Scientist: The target is a histidine kinase/HSP90-like ATPase domain-containing protein from Actinoplanes, possibly just one domain of it. The site is mostly strands, with a helix and loops alongside, and the binder is a nanobody.

Target sequence: MSPLRMLAPPAHTRVLLTWELTSDTDLRVVRDGILRYLVSVSPGPEDPSAGPAVAEAICLVMTELAGNALRHGSPPVVVRLLSDEACYLLDVSDHDVDGVPRQPEPHPDFRAGGRGLRIALSMAEQVCWHVDGDAKHVWATFRRHDVVPPC

Starting nanobody: EVQLVESGGGVVQPGGSLRLSCAASGFTIKFWEMYWYRQAAGIERELIASIEPGGTTDYVKSVKGRFTISRDNSENTMYLQMNSLRAEDTGLYYCAKIPQGVNADDDPGDPDNLYWGQGTLVTVSS

A model of the two together, with the target as the first chain:
Amino acid sequence: MSPLRMLAPPAHTRVLLTWELTSDTDLRVVRDGILRYLVSVSPGPEDPSAGPAVAEAICLVMTELAGNALRHGSPPVVVRLLSDEACYLLDVSDHDVDGVPRQPEPHPDFRAGGRGLRIALSMAEQVCWHVDGDAKHVWATFRRHDVVPPC
Amino acid sequence: EVQLVESGGGVVQPGGSLRLSCAASGFTIKFWEMYWYRQAAGIERELIASIEPGGTTDYVKSVKGRFTISRDNSENTMYLQMNSLRAEDTGLYYCAKIPQGVNADDDPGDPDNLYWGQGTLVTVSS
């Protein structure tokens, strides 16, 4: 397993959505909320394929990061969607500050999982982690549109 | 289940002080922006104070300098310290929280989009 890069997220992002999850949470509710929000802020139907692509990428990465935090981290798990002018930022935190987040490798018998996480993480521009106080954050960035500079 | 329970209301003379409490359950208060609202008779609820997860506070002009919002994360409780009370501060005081997955940039004054407590009555009279 290779460790994720430790880096603080971009400053000056604005919180859009927040969920606090416990061991009995429904990740479907988070995914549906992200989709509903991103559909509501889309400029219109003139390019309907462009909007759903970023929303699906965010939801895929959210499912893997939040699922991993719920299985292996220390609750409560907090999921936030944030933005600035160029990017969306997905932040998933828990209270396991001593665990270094790692990219799982496929197990030879395929029972260990991790293939979905590799594919999900490839959908983000950047995936990193940091510690802020008593919380560990794994965060990912996604372009809102073709904006320079990138996320 | 999310619950908010206000307490600490009562009758006080003008110029007096009260401290309101909002005991929270079903969520962890430190992760959420929290609000105090008040409602005078015959008037819609008005936002008077807020506190962000990072501790930043904000107040409407009519209470700024007299009221202080704070929280104790270990007790999962938010407070409103009210000093220099005036007759126009009389009303029902509510704490409030944005629901899971609601856009934090929306106007928090939409009562259909918030969790509310039952309120605690503050009466300022001589």

With each chain numbered sequentially, rather than by an antibody scheme, how do they meet?

Colleague: All structures and outcomes here are computed predictions, not laboratory measurements. In the binder's CDR1 loop, T28 and W32 hydrogen-bond to target E20, K30 forms a salt bridge with target D134, and F31 and W32 rest against the target surface. In CDR3, Q100, G101 and A104 hydrogen-bond to the backbone of one target strand, N103 lies against target Y37, and D105 pairs with target R14.

Scientist: What happens with the binder substitutions W32H and P53Y?

Colleague: W32 covers target T18, W19 and E20, while P53, in CDR2, grazes target R80. Predicted binding is far weaker, and no reliable complex emerges. Histidine may be too small to replace tryptophan, though the bulky tyrosine could also interfere.

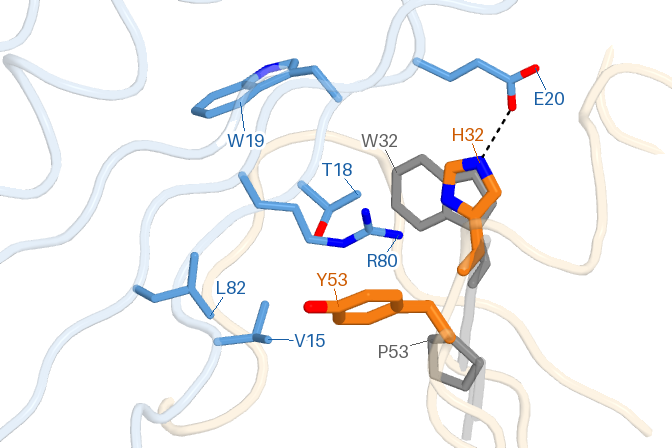
W32H and P53Y near target T18, W19, E20 and R80, with old side chains gray, new ones orange and target residues blue. Here and below, any dashes link polar atoms that lie close in one sampled model; a bond that most other predictions lack is treated as absent in the text.

Scientist: And P53S with G101I?

Colleague: P53 sits at the fringe, by target R80, and G101 makes a backbone-to-backbone hydrogen bond with target T18. This pair is predicted to be very harmful, leaving the binder's position uncertain. Such a close backbone approach may leave no room for a branched side chain.

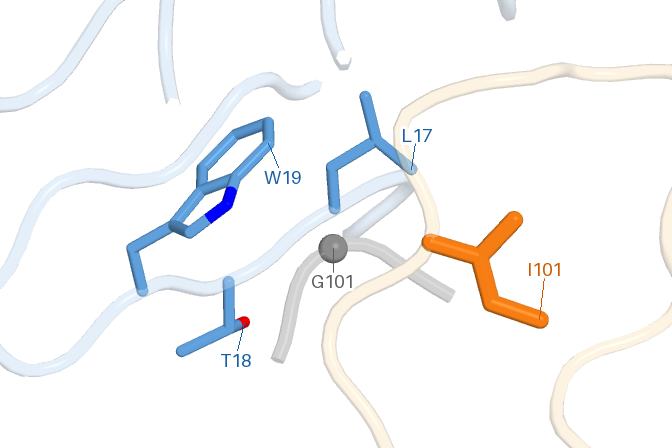
G101I laid onto the earlier design's pose, beside target L17, T18 and W19.

Scientist: What about G54D, Q100D and A104N?

Colleague: G54 in CDR2 has no lasting contact. Q100 rests on target W19 and bonds to the E20 backbone, and A104 pairs backbones with target L16. Predicted binding is stronger, so this becomes the best design so far, the base for subsequent mutants. D100 keeps the glutamine's contacts, D54 stays unengaged, and N104 only brushes target V15 and L16. The shorter aspartate may hold its bond with less flexibility, but no single substitution can be credited.

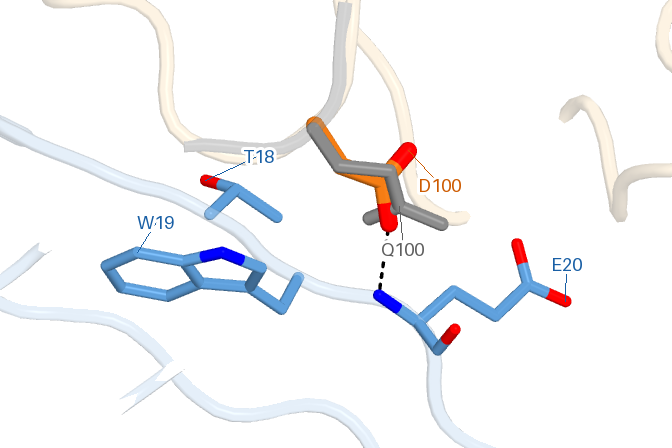
Q100D beside target T18, W19 and E20.

Scientist: How do F27Y, F31L and N103M fare?

Colleague: F27 in CDR1 grazes target E20. F31 sits against target E20, P76, V78 and H95, with a backbone hydrogen bond to R80. N103 touches target Y37 and now bonds to the L16 backbone. The mutant has weaker predicted binding. L31 misses H95, M103 loses the L16 bond, and binder D105 loses its salt bridge. Leucine probably fills the patch less fully than an aromatic ring.

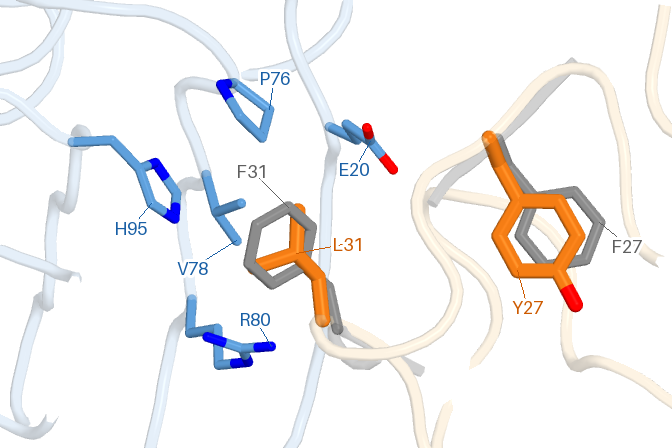
F31L and F27Y with target E20, P76, V78, R80 and H95.

Scientist: What do I98L and N103P do?

Colleague: I98 in CDR3 has no steady partner, while N103 contacts target L16 and Y37. Together they are predicted to be harmless, with binding about unchanged, and are not kept. P103 lies against target L17 and Y37. That nonpolar contact may offset losing the L16 bond, binder F31's contact with target E20, and binder D105's salt bridge.

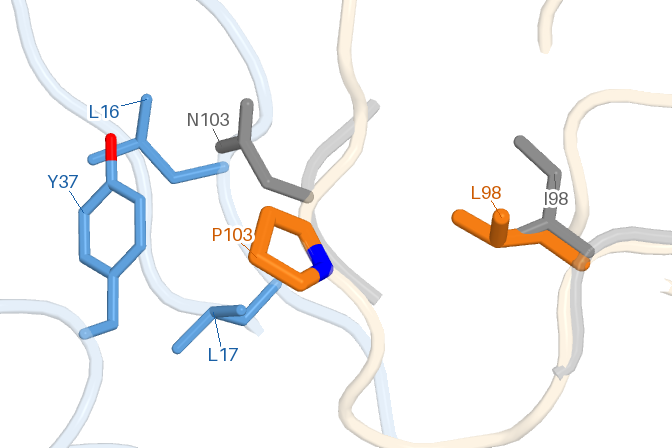
N103P and I98L with target L16, L17 and Y37.

Scientist: And P53A with N113L?

Colleague: P53 skims target R80, and N113 in CDR3 makes no sustained contact. The pair is predicted to be helpful and is carried forward. A53 still only skims R80 and L113 gains no partner, so the contacts don't explain the improvement.

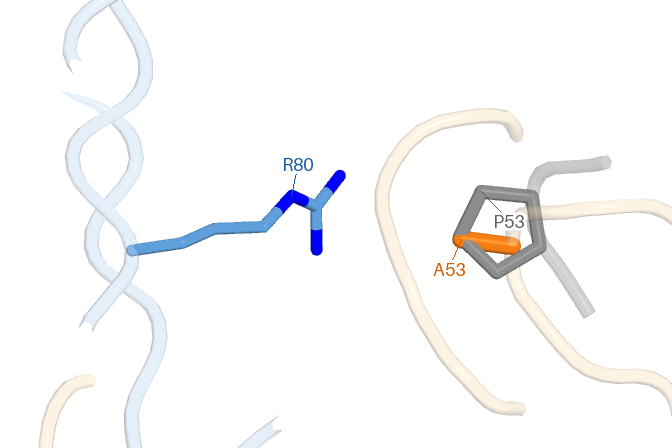
P53A beside target R80.

Scientist: How about W32Y with G101F?

Colleague: W32 spans target T18 through E20, and G101 bonds to the T18 backbone. Predicted binding is much weaker than for the best design so far, with no dependable placement. Tyrosine may not reproduce tryptophan's shape, and phenylalanine may crowd the strand. Either could be responsible.

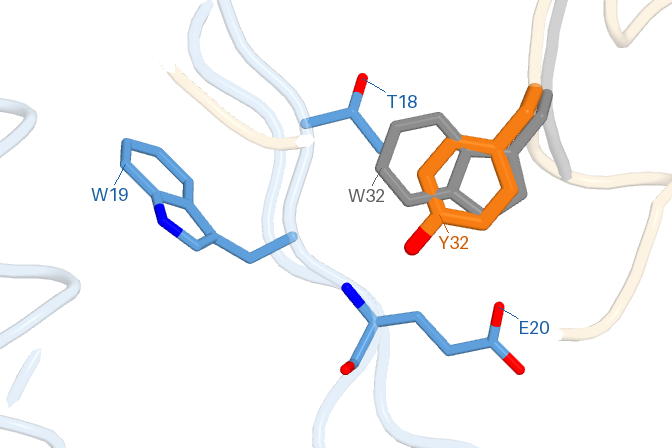
W32Y laid onto the earlier design's pose, with target T18, W19 and E20.

Scientist: What comes of W32Q and D100N?

Colleague: Both original residues lean on target W19 and hydrogen-bond to E20. The substitutions are predicted to be very harmful, and the binding arrangement becomes uncertain. Glutamine can hydrogen-bond but lacks a broad ring, which may matter here, as may the charge lost at binder position 100.

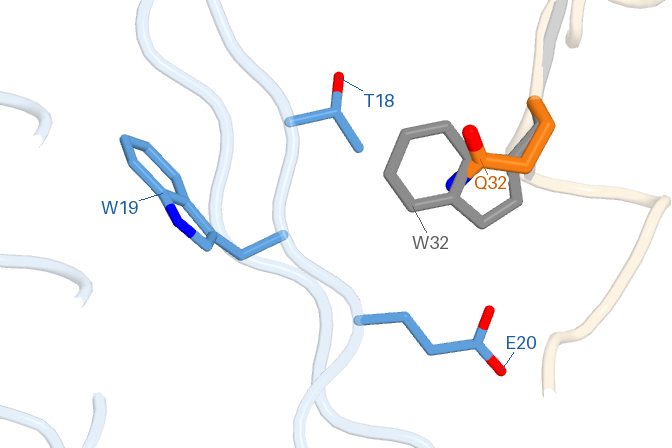
W32Q superimposed on the earlier design's pose, near target T18, W19 and E20.

Scientist: Suppose CDR1 takes T28Y, F31T and W32S together?

Colleague: T28 bonds to target E20 through both backbone and side chain, F31 covers the patch around target P76 and V78, and W32 lies on the strand bearing target W19. Predicted binding is far weaker, with no trustworthy complex. Swapping both rings for small polar groups probably removes much of the loop's contact surface.

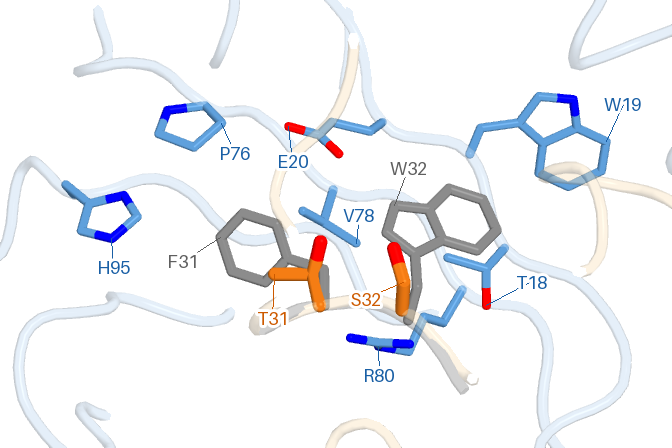
F31T and W32S laid onto the earlier design's pose, with target W19, E20, P76, V78 and H95.

Scientist: And W32Y paired with D100T?

Colleague: Again, the old residues both engage target W19 and E20. This mutant is predicted to be very harmful too, and cannot be placed reliably. An aromatic ring alone may not suffice at binder position 32, although the accompanying substitutions keep that an inference.

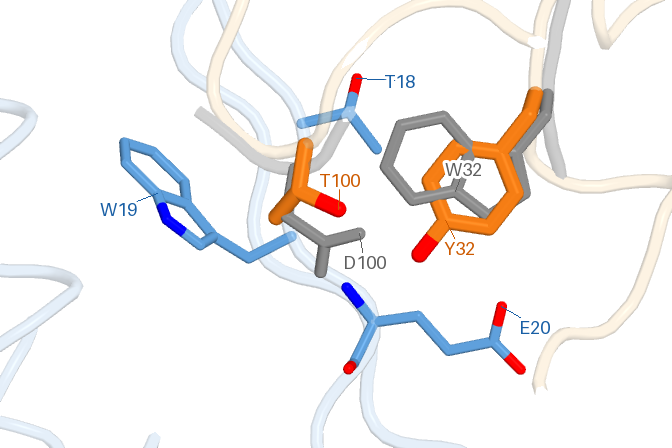
W32Y and D100T overlaid on the earlier design's pose, beside target T18, W19 and E20.

Scientist: What about F31T, V102R and N103L?

Colleague: F31 touches target E20, P76, V78 and H95. V102 in CDR3 brushes target L16 and L17, and N103 contacts L16 and Y37. Here predicted binding is weaker. T31 retains only V78 and the backbone bond to target R80, while R102 remains marginal. L103 trades its hydrogen bond for nonpolar contact with L16 and L17, keeping Y37. Binder T28 reaches P76 and binder N104 bonds to L16, but binder D105's salt bridge disappears. The gains may not make up for the missing ring.

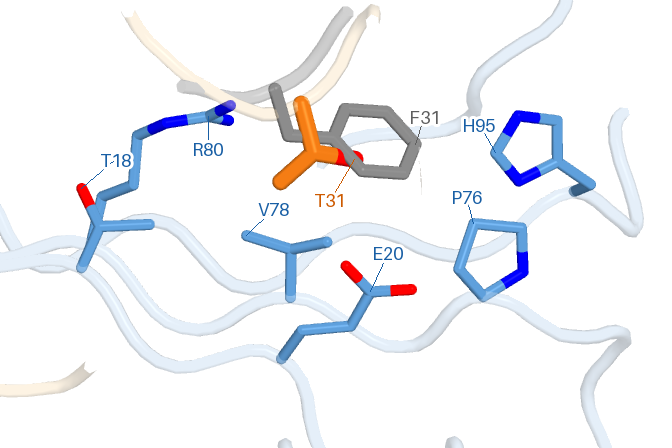
F31T with target T18, E20, P76, V78, R80 and H95.

Scientist: How does F27S with G101L turn out?

Colleague: F27 lightly touches target E20, and G101 pairs with the target T18 backbone. Much weaker binding is predicted, without a convincing complex. Every mutant that enlarges G101 behaves this way, suggesting a lack of space, though none changes it alone.

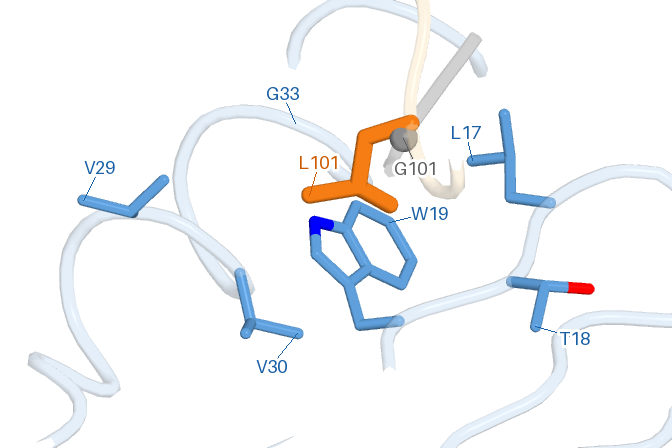
G101L laid onto the earlier design's pose, among target L17, T18, W19, V29, V30 and G33.

Scientist: And D100Q with V102I?

Colleague: D100 contacts target W19 and the E20 backbone, while V102 grazes target L16 and L17. The combination is predicted to be very harmful. Both new residues keep those contacts, though binder N103 loses its bond to L16. That hardly explains so large an effect. Restoring glutamine may undo an earlier gain, or isoleucine may shift the loop.

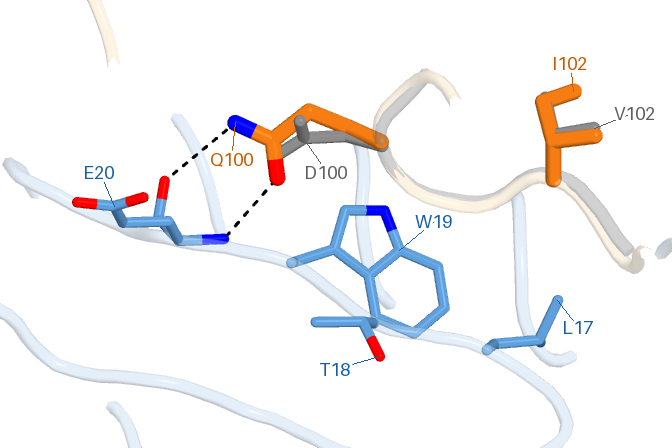
D100Q and V102I with target L17, T18, W19 and E20.

Scientist: What do K30L and D105Q do?

Colleague: K30 and D105 form salt bridges with target D134 and R14, respectively. Predicted binding weakens. L30 has no stable contact, Q105 rests on target R14 and L16 and bonds to the V15 backbone, and binder N103 loses its L16 bond. The new contacts apparently fail to replace that bond and the charge pairs.

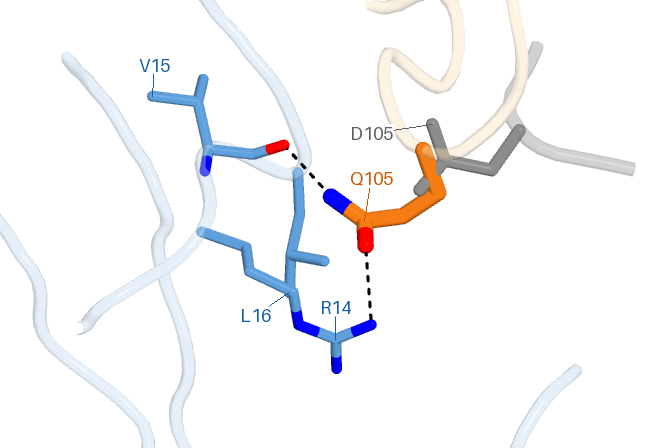
D105Q beside target R14, V15 and L16.

Scientist: How about F31Y and D105I?

Colleague: F31 occupies its patch of target E20, P76, V78 and H95, and D105 pairs with target R14. These substitutions are predicted to be harmful. Y31 gains a hydrogen bond to H95 but loses E20, and I105 touches R14 without a complementary charge. The added hydroxyl may displace the ring, or isoleucine may suit its charged neighbor poorly.

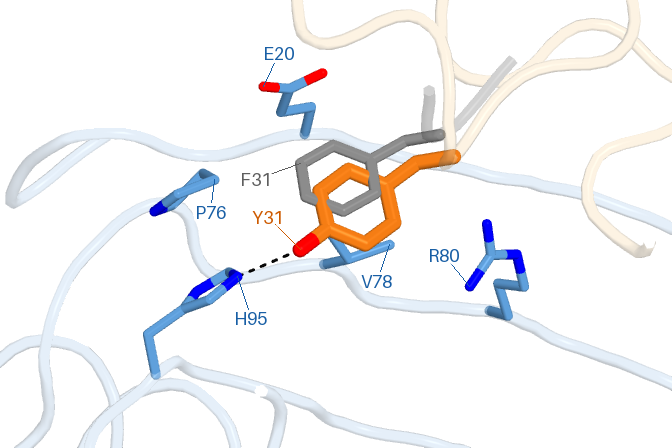
F31Y with target E20, P76, V78, R80 and H95.

Scientist: What happens with N103P and L114F?

Colleague: N103 bonds to the target L16 backbone and touches Y37, while L114 in CDR3 has no regular contact. Predicted binding is stronger, and both join the best design so far. P103 settles against target L17 and Y37, and F114 gains no partner. Binder N104 now pairs backbones with L16, and binder D105 exchanges its salt bridge for contact and a hydrogen bond with Y37. Proline may shape the loop favorably, but its earlier mutant was neutral, so the other substitutions may matter.

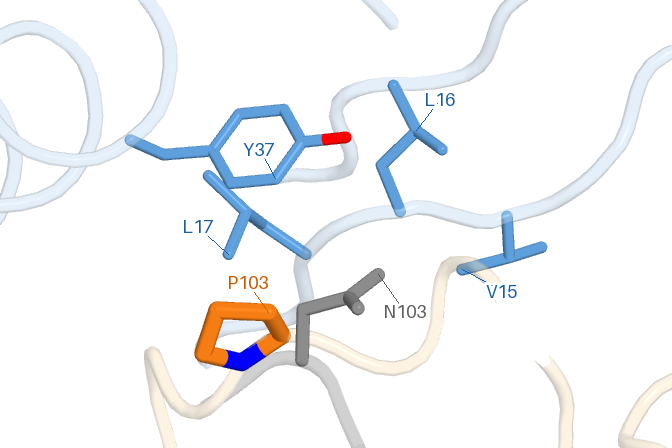
N103P with target V15, L16, L17 and Y37.

Scientist: And F27Y with D105K?

Colleague: F27 grazes target E20. D105 engages target Y37 and makes a backbone hydrogen bond to target R14. The prediction is weaker binding. Y27 remains peripheral and K105 loses steady contact, although binder N104 bonds to the target V15 backbone and binder D107 pairs with R14. Lysine's positive charge may be unwelcome near that arginine.

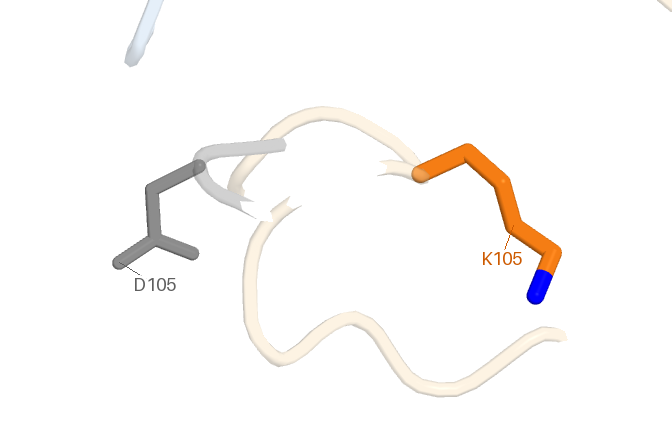
D105K with the old binder laid onto the new pose and no target residue close enough to draw.

Scientist: What about I98L and P99K?

Colleague: Neither CDR3 residue consistently touches the target. Their replacement is predicted to be harmful. The new residues also lack partners, yet binder F31 loses target E20 and binder D105 loses target Y37. Removing proline may loosen the loop, disturbing contacts at a distance.

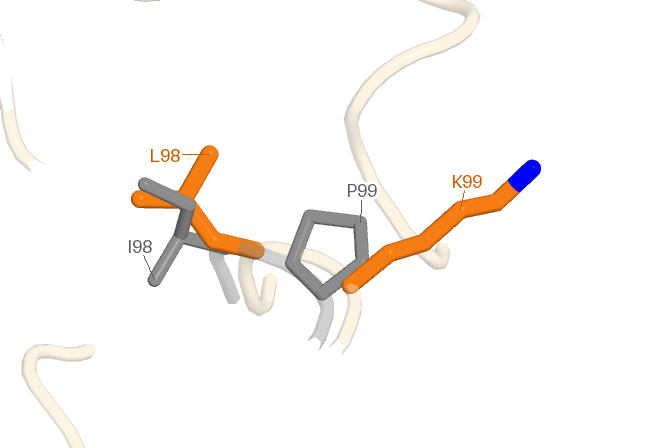
P99K and I98L, with no target residue near enough to show.

Scientist: Which design is best overall?

Colleague: The one carrying P53A, G54D, Q100D, N103P, A104N, N113L and L114F. Its predicted binding is far stronger than the starting design's, with moderate confidence in the modelled interface.

Final sequence: EVQLVESGGGVVQPGGSLRLSCAASGFTIKFWEMYWYRQAAGIERELIASIEADGTTDYVKSVKGRFTISRDNSENTMYLQMNSLRAEDTGLYYCAKIPDGVPNDDDPGDPDLFYWGQGTLVTVSS

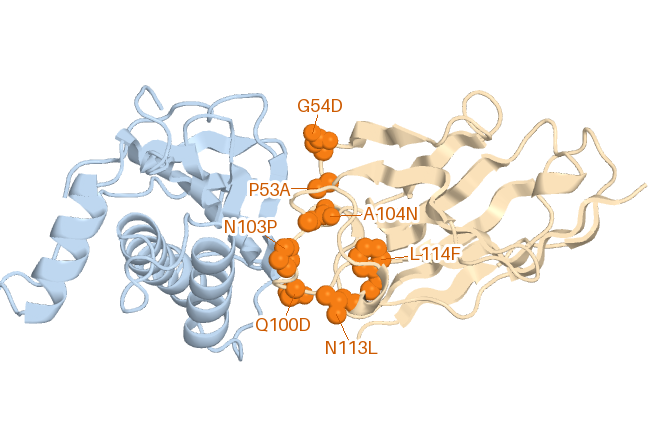
The whole final complex, with the target pale blue, the binder pale orange and side chains that differ from the start as orange spheres.

Scientist: So what does this target want from a binder?

Colleague: The predictions favor an aromatic CDR1 and a CDR3 that closely follows the target strand, though substitutions came in groups, so individual preferences are inferred. In CDR1, that means tryptophan at 32 over target T18 through E20, phenylalanine at 31 against target P76, V78 and H95, threonine at 28 to bond with E20, and lysine at 30 opposite target D134.

In CDR3, they favor aspartate at 100, glycine at 101, proline at 103 against target L17 and Y37, a backbone bond from 104 to target L16, and aspartate at 105 near target R14 and Y37. They argue against shrinking the CDR1 rings, adding bulk at 101, removing the charges at 30, 100 or 105, and assuming that a binder residue such as P99 is free to change because it makes no steady contact.